# Shaping a nanobody against ComR

The target is the HTH-type transcriptional repressor ComR, from Pseudomonadota.

Target sequence: MARPREFDEREVLLQAMRVFWSQGYESTSLTDLLKATGLSKSSLYDTFGNKRELFLAAFEIYQQERMRMLNIYLTSEATAYASISAFFNMVLEHARAEEKPFGCMSCNEAVEFGPHDLQVQQLIERDFLGIENAFVDAIERGKIDGSISESKDAKKIARFLMINHQGLQLMARANTEIERLEDALSVMLEALQ

Starting nanobody, numbered sequentially along the chain: EVQLVESGGGLVKPGGSLRLSCAASGFTAILYYMFWFRQAPGKEREFVSAIDPLGGRLYADSVKGRFTISRDNAKNSLYLQMNSLRAEDTAVYYCVTGRNFSPDDELYWGQGTLVTVSS

Here is the predicted structure of the unmutated complex.
Amino acid sequence: MARPREFDEREVLLQAMRVFWSQGYESTSLTDLLKATGLSKSSLYDTFGNKRELFLAAFEIYQQERMRMLNIYLTSEATAYASISAFFNMVLEHARAEEKPFGCMSCNEAVEFGPHDLQVQQLIERDFLGIENAFVDAIERGKIDGSISESKDAKKIARFLMINHQGLQLMARANTEIERLEDALSVMLEALQ
Amino acid sequence: EVQLVESGGGLVKPGGSLRLSCAASGFTAILYYMFWFRQAPGKEREFVSAIDPLGGRLYADSVKGRFTISRDNAKNSLYLQMNSLRAEDTAVYYCVTGRNFSPDDELYWGQGTLVTVSS
């Protein structure tokens, strides 16, 4: 007859991810998570374990979604230079549109967990390496399509872009004046020419 | 049950503006990819704009700088602000949702709202 109501685990993880992304790990209570997910305590724990295990799963889904969108943007324009520019302009557009932008969850958690949590540190390193590699690939395509000088060291430039991406996200989260972000982006894009 | 109801279409002169709305129910819209697509008479459906679960926005080249996608979490709604409208923007506009951007995933479509740009 009737089966127990099933819930969409991905939807639950996305709801939890938004809470952790906005508040951080330590500041998020079980009550916050139950309200956001609509689950009972027993359903949440039976499915995901404890708060830390839920956080790690939610953090991973954040990283997957961000990588998907990064890859879409990096192939979105006729040239690789234009695609890289489009990605960073999207970051600025988000900062302009949001009253309280949450920044990059990987960067936020790097600050929150610091050097002491090796498991979280490894997840962040994997994420940052993935972003770096996506930029390397885009820069190499730019050398082929002529939009980026063949003399550029793709790995060094990709590391520069990745680090500055985190800086833009951090400053946007700090609610800094958008003109500062625009100036920084302008100088960053000059490095590709 | 997933439902998407578009509104706000109408007749407008070239250079004018319209704001389209999409009321979503049966799911939490901010958690999903939300899209606007359009279909002009005799043409295939074409991508207009998207907003992803992390708030990233994407626009077709033909509408960049003129159209702005947004959403309102409290109202579970998606919007498209269309400025500097042109005759070629005449189409039925569809609100669409999906779990990701993959063509392998099932997309859910609204019934559409007609936008006519004419003198």

Every structure and binding outcome here is a computed prediction, and none has been measured.

## CDR2 beside the target's Glu93

Trial 1 changes the binder's Tyr59 to Phe. In the starting design, our first incumbent, this CDR2 tyrosine rests against the target's Glu93 and hydrogen-bonds to it. I'd call the change neutral for predicted binding, and the incumbent stays. Phenylalanine lacks the hydroxyl and makes no lasting contact with ComR. The hydrogen bond seems to be worth little, perhaps because water serves the glutamate equally well.

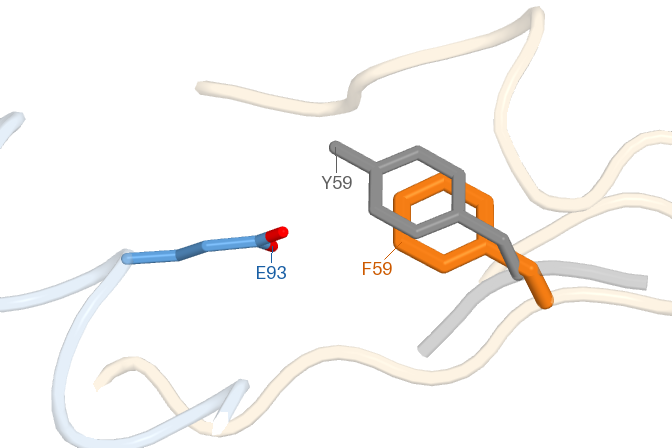
Tyr59 to Phe beside the target's Glu93, with the old side chain in gray, the new one in orange and the target residue in blue. These views use one predicted model apiece and draw its polar contacts as dashes; the text counts only contacts that most of the models share.

## CDR1 along the helix from Glu11 to Arg18

Trial 2 changes Ile30 to Phe in CDR1, where the isoleucine lies against the target's Arg18. In summary, predicted binding moves downward, and Ile30 stays. The phenylalanine still touches Arg18, but the nanobody shifts. Among other new contacts, the backbone of its Thr28 bonds to the target's Glu11. Meanwhile its Tyr33 loses a hydrogen bond to the target's Glu65, and its Asp52 and Leu54 part from the target's Met69 and Met17, respectively. The larger ring probably fits only at the expense of contacts elsewhere.

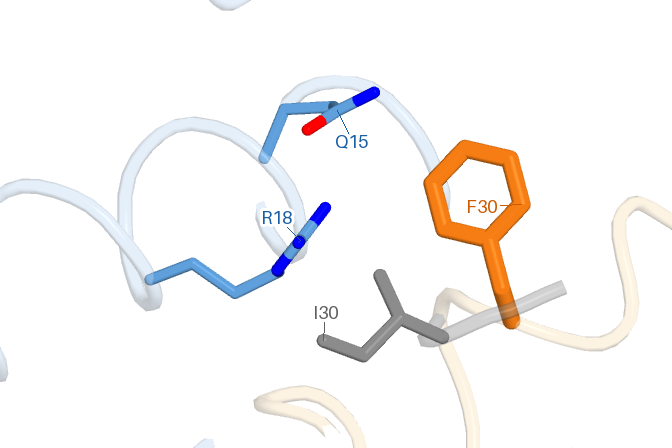
Ile30 to Phe, with the target's Gln15 and Arg18.

Trial 3 changes the neighboring Leu31 to Ile. The leucine sits against the target's Glu11, Leu14 and Gln15. This renders the nanobody a stronger predicted binder, and the Ile31 design becomes the incumbent. Isoleucine touches the same residues, so the contacts alone do not explain the gain. It branches at the beta carbon, closer to the backbone than leucine does, which may fit the helix surface better or steady the loop.

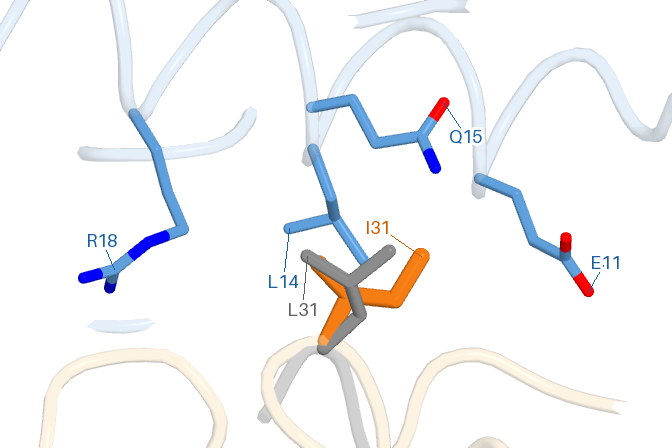
Leu31 to Ile, with the target's Glu11, Leu14, Gln15 and Arg18.

## CDR1 and CDR2 across the stretch from Glu65 to Tyr73

Trial 4 changes Tyr33 to Gln in CDR1. In the incumbent, the tyrosine hydrogen-bonds to the target's Glu65 and Arg68. I'd call this a heavy loser for predicted binding, and it is dropped. The nanobody can no longer be placed reliably on ComR, so there are no new contacts to read. Glutamine can form hydrogen bonds, but it probably lacks the reach and rigidity to stand in for tyrosine.

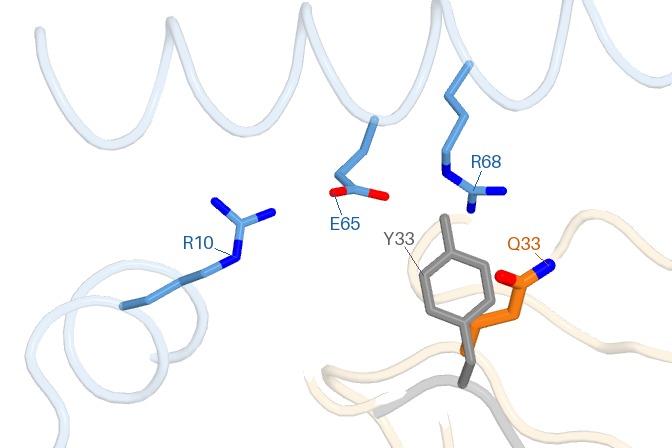
Tyr33 to Gln, with the target's Arg10, Glu65 and Arg68.

Trial 5 changes Leu58 to Ile in CDR2. The leucine covers a hydrophobic patch formed by the target's Met69, Ile72 and Tyr73. The direction for predicted binding is downward, so Leu58 remains. Isoleucine meets the same partners, leaving the cause unclear, though leucine's shape may simply match the patch more closely. Notice that the very swap that helps at position 31 hurts here.

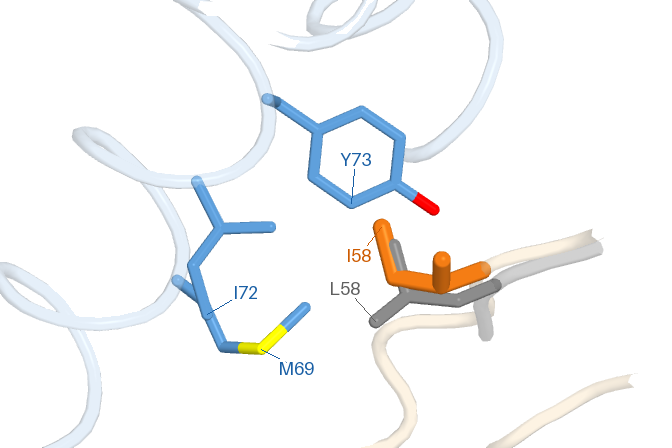
Leu58 to Ile, with the target's Met69, Ile72 and Tyr73.

Trial 6 changes Arg57 to Thr, also in CDR2. The arginine lies along the target's Glu93 and forms a salt bridge with Glu98, while its backbone hydrogen-bonds to Tyr73. The change leaves the nanobody a far weaker predicted binder and is discarded. No trustworthy arrangement of the complex emerges. Threonine could in principle keep a backbone bond, so the likelier loss is the long, positive side chain that complements ComR's glutamates.

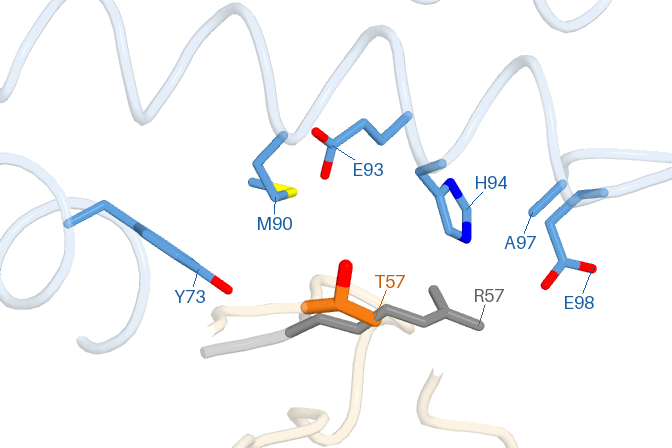
Arg57 to Thr, with target residues including Tyr73, Glu93 and Glu98.

Trial 7 changes the binder's Tyr33 to Phe, at the position that hydrogen-bonds to the target's Glu65 and Arg68. I'd call it a loser by a wide margin for predicted binding, and Tyr33 stays. The nanobody's placement is too uncertain to assign contacts. Since only the hydroxyl is removed, its hydrogen bonds are probably central to the interface. Compare position 59, where removing the same group makes little difference.

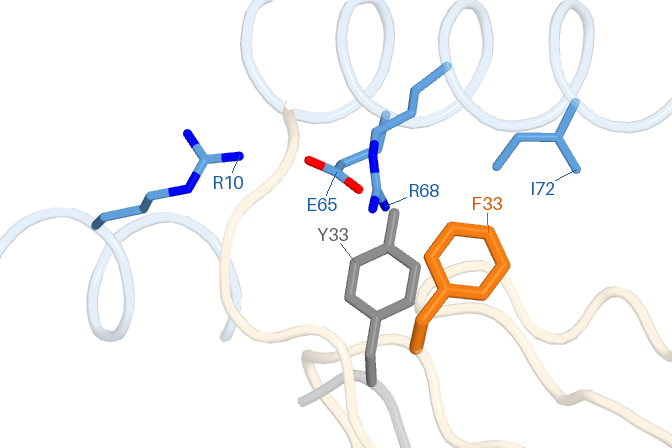
Tyr33 to Phe, with the target's Arg10, Glu65, Arg68 and Ile72.

## The surface around the target's Leu14

Trial 8 changes the binder's Ile31 to Val. The isoleucine contacts the target's Glu11, Leu14 and Gln15. In short, predicted binding moves neither way, and the incumbent keeps Ile31. Valine touches Leu14, Gln15 and Arg18, while the binder's Thr28 gains hydrogen bonds to Glu11 and Gln15 and its Tyr33 settles against the target's Glu65. Valine is also beta-branched, which supports the idea that this compact shape suits the site.

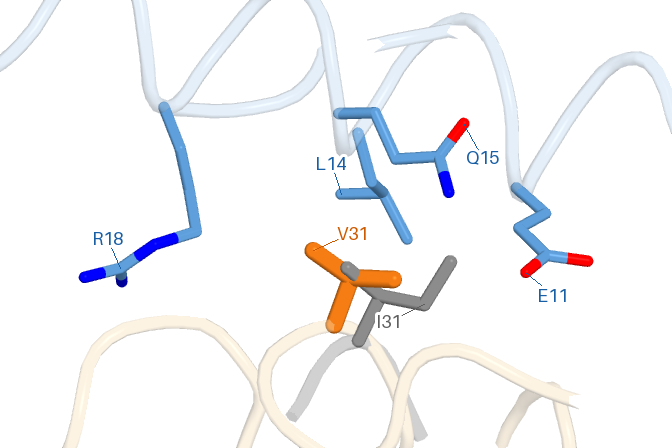
Ile31 to Val, with the target's Glu11, Leu14, Gln15 and Arg18.

Trial 9 changes the binder's Ile31 to Tyr, starting from the same contacts with the target's Glu11, Leu14 and Gln15. This makes the nanobody a much weaker predicted binder, and Ile31 is retained. Tyrosine touches Leu14, Gln15 and Arg18, just as valine does, but the binder's Pro53 loses its backbone hydrogen bond to Arg18. The bulky ring may crowd that arginine away from CDR2.

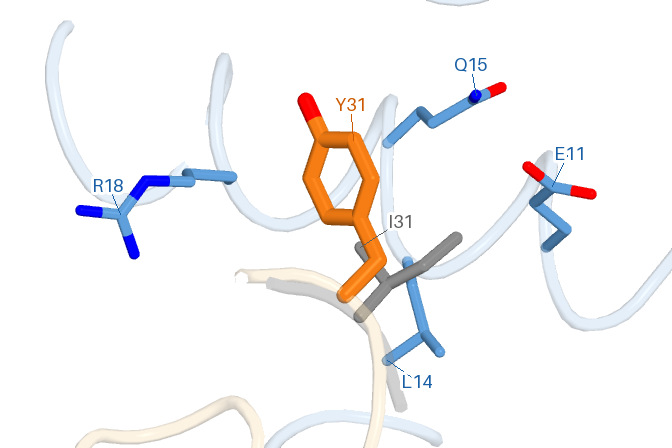
Ile31 to Tyr, with the target's Glu11, Leu14, Gln15 and Arg18.

## Polar contacts with ComR's charged side chains

Trial 10 changes the binder's Arg57 to His. The arginine pairs with the target's Glu98, leans on Glu93 and bonds through its backbone to Tyr73. I'd count this a large loss for predicted binding, and Arg57 stays. The modelled complex has no dependable geometry. Histidine is shorter and mostly uncharged at neutral pH, so, like threonine, it probably cannot sustain the salt bridge.

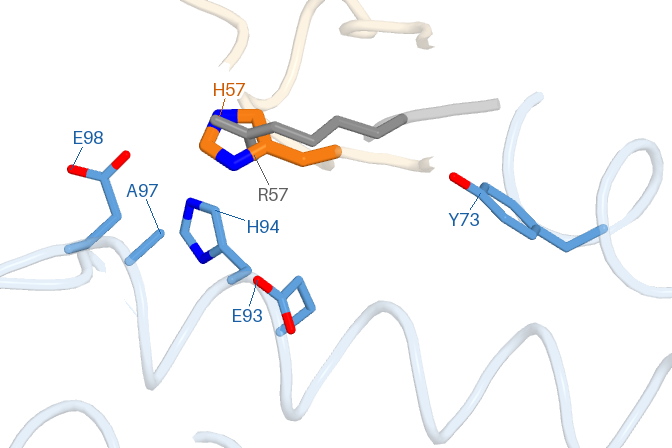
Arg57 to His, with the target's Tyr73, Glu93, His94, Ala97 and Glu98.

Trial 11 changes the binder's Tyr33 to Asn, replacing the hydrogen-bond partner of the target's Glu65 and Arg68. Predicted binding heads steeply downward, and the incumbent holds. No reliable binding position is found. Asparagine is shorter even than glutamine, and together the variants suggest that this site needs a polar group held at the far end of a rigid ring.

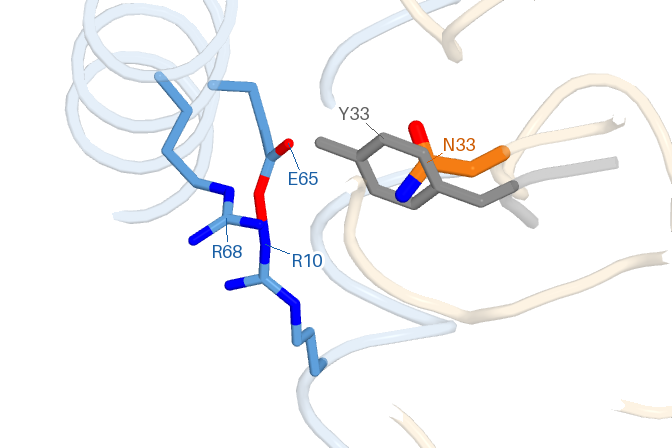
Tyr33 to Asn, with the target's Arg10, Glu65 and Arg68.

Trial 12 changes Tyr59 to Phe again, now in the binder carrying Ile31, where the tyrosine still hydrogen-bonds to the target's Glu93. The change renders predicted binding neither stronger nor weaker, and Tyr59 stays. Phenylalanine again has no persistent partner on ComR. The same result in both backgrounds strengthens the inference that this bond is dispensable.

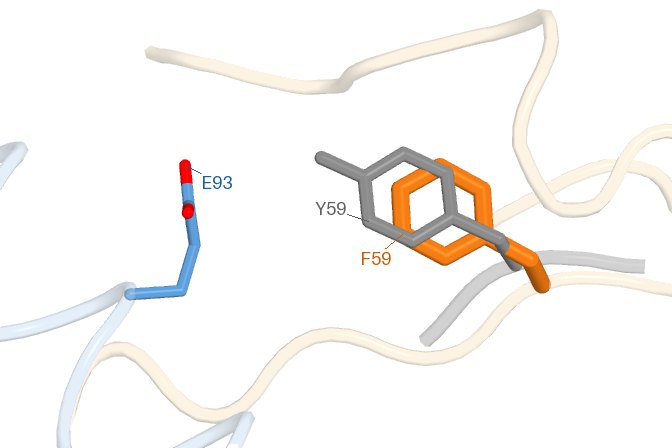
Tyr59 to Phe, with the target's Glu93.

Trial 13 changes Asn100 to Thr in CDR3. The asparagine only grazes the target's Arg10 and Arg68. I'd call this a loser for predicted binding, so Asn100 remains. Threonine brushes Arg10 alone. Such faint contacts do not readily explain the loss, although an effect on the loop's shape is possible.

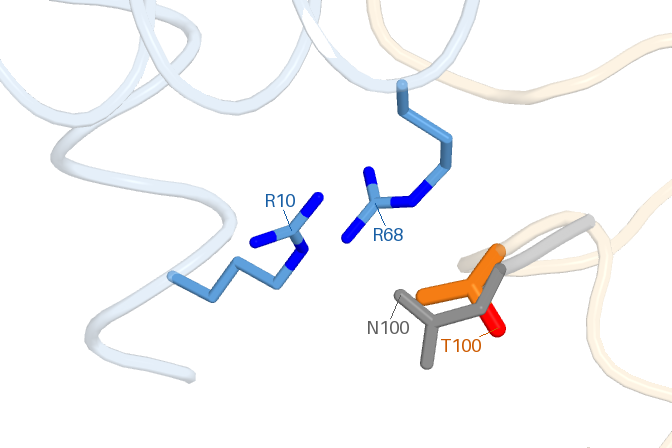
Asn100 to Thr, with the target's Arg10 and Arg68.

## CDR2 around the target's Met69

Trial 14 changes the binder's Leu58 to Gln. The leucine rests on the target's Met69, Ile72 and Tyr73. The direction for predicted binding is sharply downward, and the change is set aside. The nanobody has no well-defined seat on the target. A polar amide would have to shed water to lie on this largely nonpolar patch, probably with little in return. Taken with the isoleucine result, this suggests that both hydrophobicity and shape matter here.

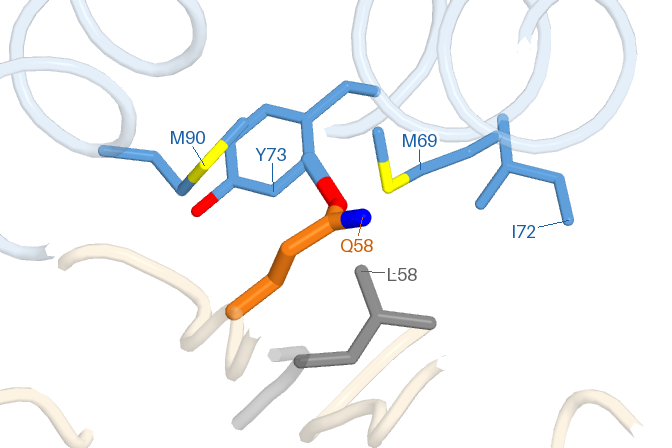
Leu58 to Gln, with the target's Met69, Ile72, Tyr73 and Met90.

Trial 15 changes the binder's Gly56 to Met. The glycine makes only glancing contact with the target's Met69 and Met90. This renders the nanobody a stronger predicted binder, and the new incumbent carries both Ile31 and Met56. Methionine nestles against the target's Met69, Met90 and His94. Its flexible, nonpolar side chain likely fills space that glycine leaves empty, burying hydrophobic surface next to the patch that the binder's Leu58 covers.

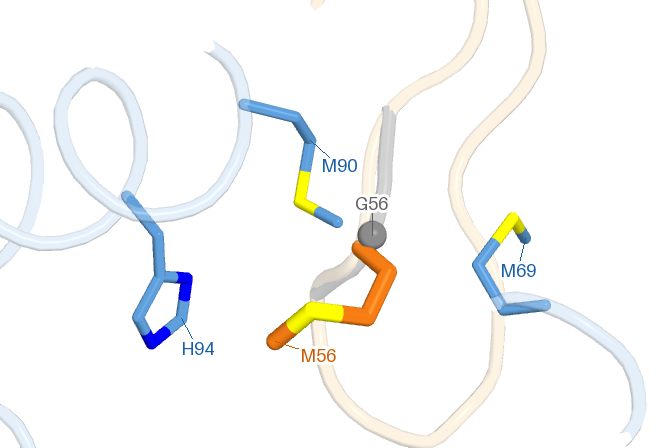
Gly56 to Met, with the target's Met69, Met90 and His94.

## CDR2 and CDR3 near the target's N-terminal end

Trial 16 changes Pro53 to Met in CDR2. The proline's backbone accepts a hydrogen bond from the target's Arg18. I'd call this a major loss for predicted binding, and Pro53 stays. Methionine keeps that bond and adds contacts with the target's Leu14 and Glu65, so the contacts do not account for the result. Proline restricts the backbone, and it may hold CDR2 in a shape that is worth more than the extra packing.

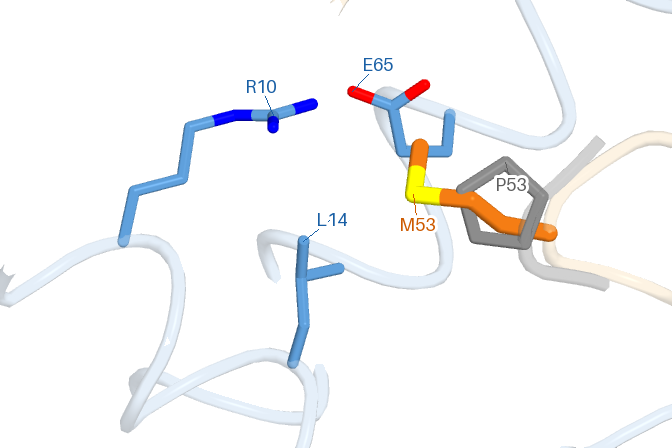
Pro53 to Met, with the target's Arg10, Leu14 and Glu65.

Trial 17 changes Arg99 to Lys in CDR3. The arginine forms salt bridges with the target's Asp8 and Glu11. On balance, predicted binding stays level, and the incumbent keeps Arg99. Lysine preserves the bridge to Asp8 but gives up the one to Glu11. A positive charge near Asp8 may be enough, although without an uncharged variant we cannot say that the charge is required.

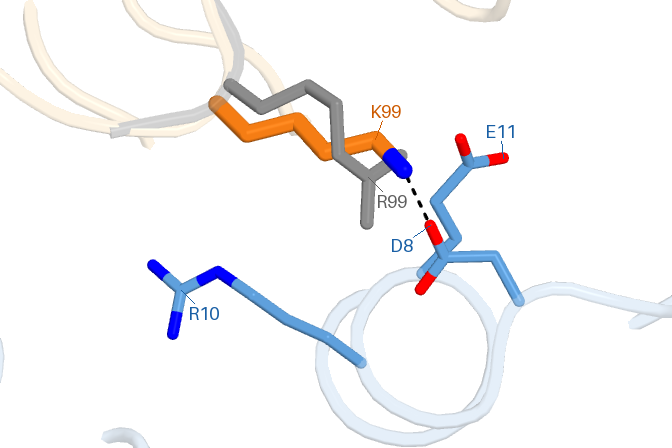
Arg99 to Lys, with the target's Asp8, Arg10 and Glu11.

## CDR2 beside the target's Met90 and His94

Trial 18 changes the binder's Met56 to Tyr. The methionine lies against the target's Met69, Met90 and His94. The change leaves predicted binding about as strong as before, so Met56 stays. Tyrosine keeps those partners and adds a hydrogen bond to the target's Gln169, while the backbone bond to His94 passes from the binder's Gly55 to its Leu54. Covering this surface appears to be what counts, and the added bond brings no evident net gain.

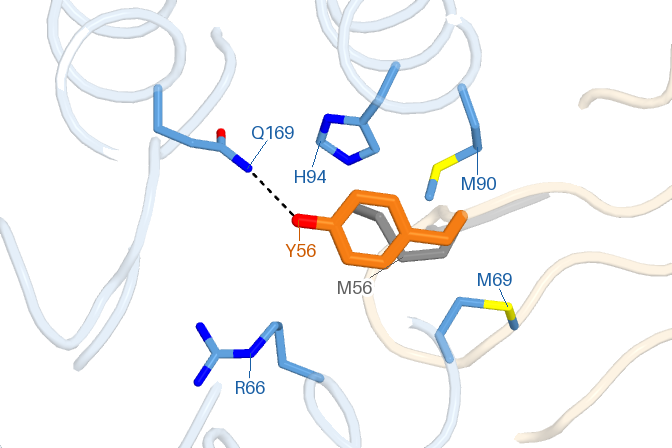
Met56 to Tyr, with the target's Arg66, Met69, Met90, His94 and Gln169.

## The whole interface

The best design overall carries Leu31 to Ile and Gly56 to Met. It is predicted to bind far better than the starting nanobody, with moderate confidence in the modelled interface.

Final sequence: EVQLVESGGGLVKPGGSLRLSCAASGFTAIIYYMFWFRQAPGKEREFVSAIDPLGMRLYADSVKGRFTISRDNAKNSLYLQMNSLRAEDTAVYYCVTGRNFSPDDELYWGQGTLVTVSS

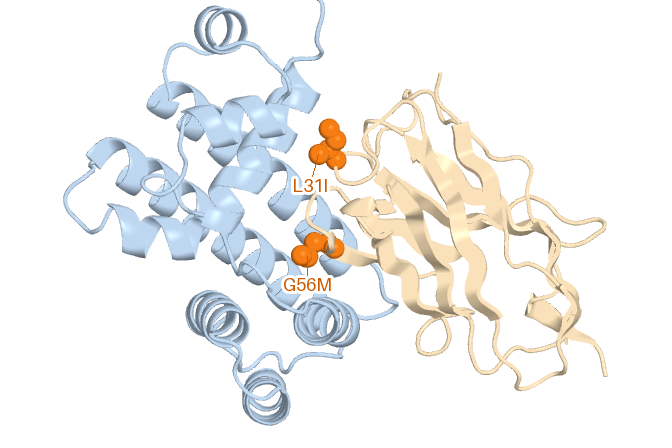
The final complex, with ComR in pale blue, the nanobody in pale orange and the side chains that differ from the start as orange spheres.

## What ComR wants from a binder

The predictions favor an interface carried by the binder's Tyr33, Arg57 and Leu58. Position 33 appears to need tyrosine's ring and hydroxyl to reach the target's Glu65 and Arg68. Position 57 favors a long, positive side chain beside the target's Glu93 and Glu98, and position 58 favors leucine against the target's Ile72 and Tyr73.

The predicted gains come from packing. Binder position 31 does best with a compact, beta-branched residue, isoleucine or valine, against the target's Leu14 and Gln15. Position 56 favors a sizeable side chain, methionine or tyrosine, over the target's Met69, Met90 and His94. The binder's Leu54 is also deeply engaged, with the target's Met17, Trp21, Tyr62, Glu65 and Arg66, but no trial tests its importance.

The predictions favor keeping the binder's Pro53 and Asn100, and they tolerate phenylalanine at 59 and lysine at 99. They argue against aromatic bulk at 30 and 31, phenylalanine or an amide at 33, a shorter, neutral residue at 57, and a polar or beta-branched one at 58.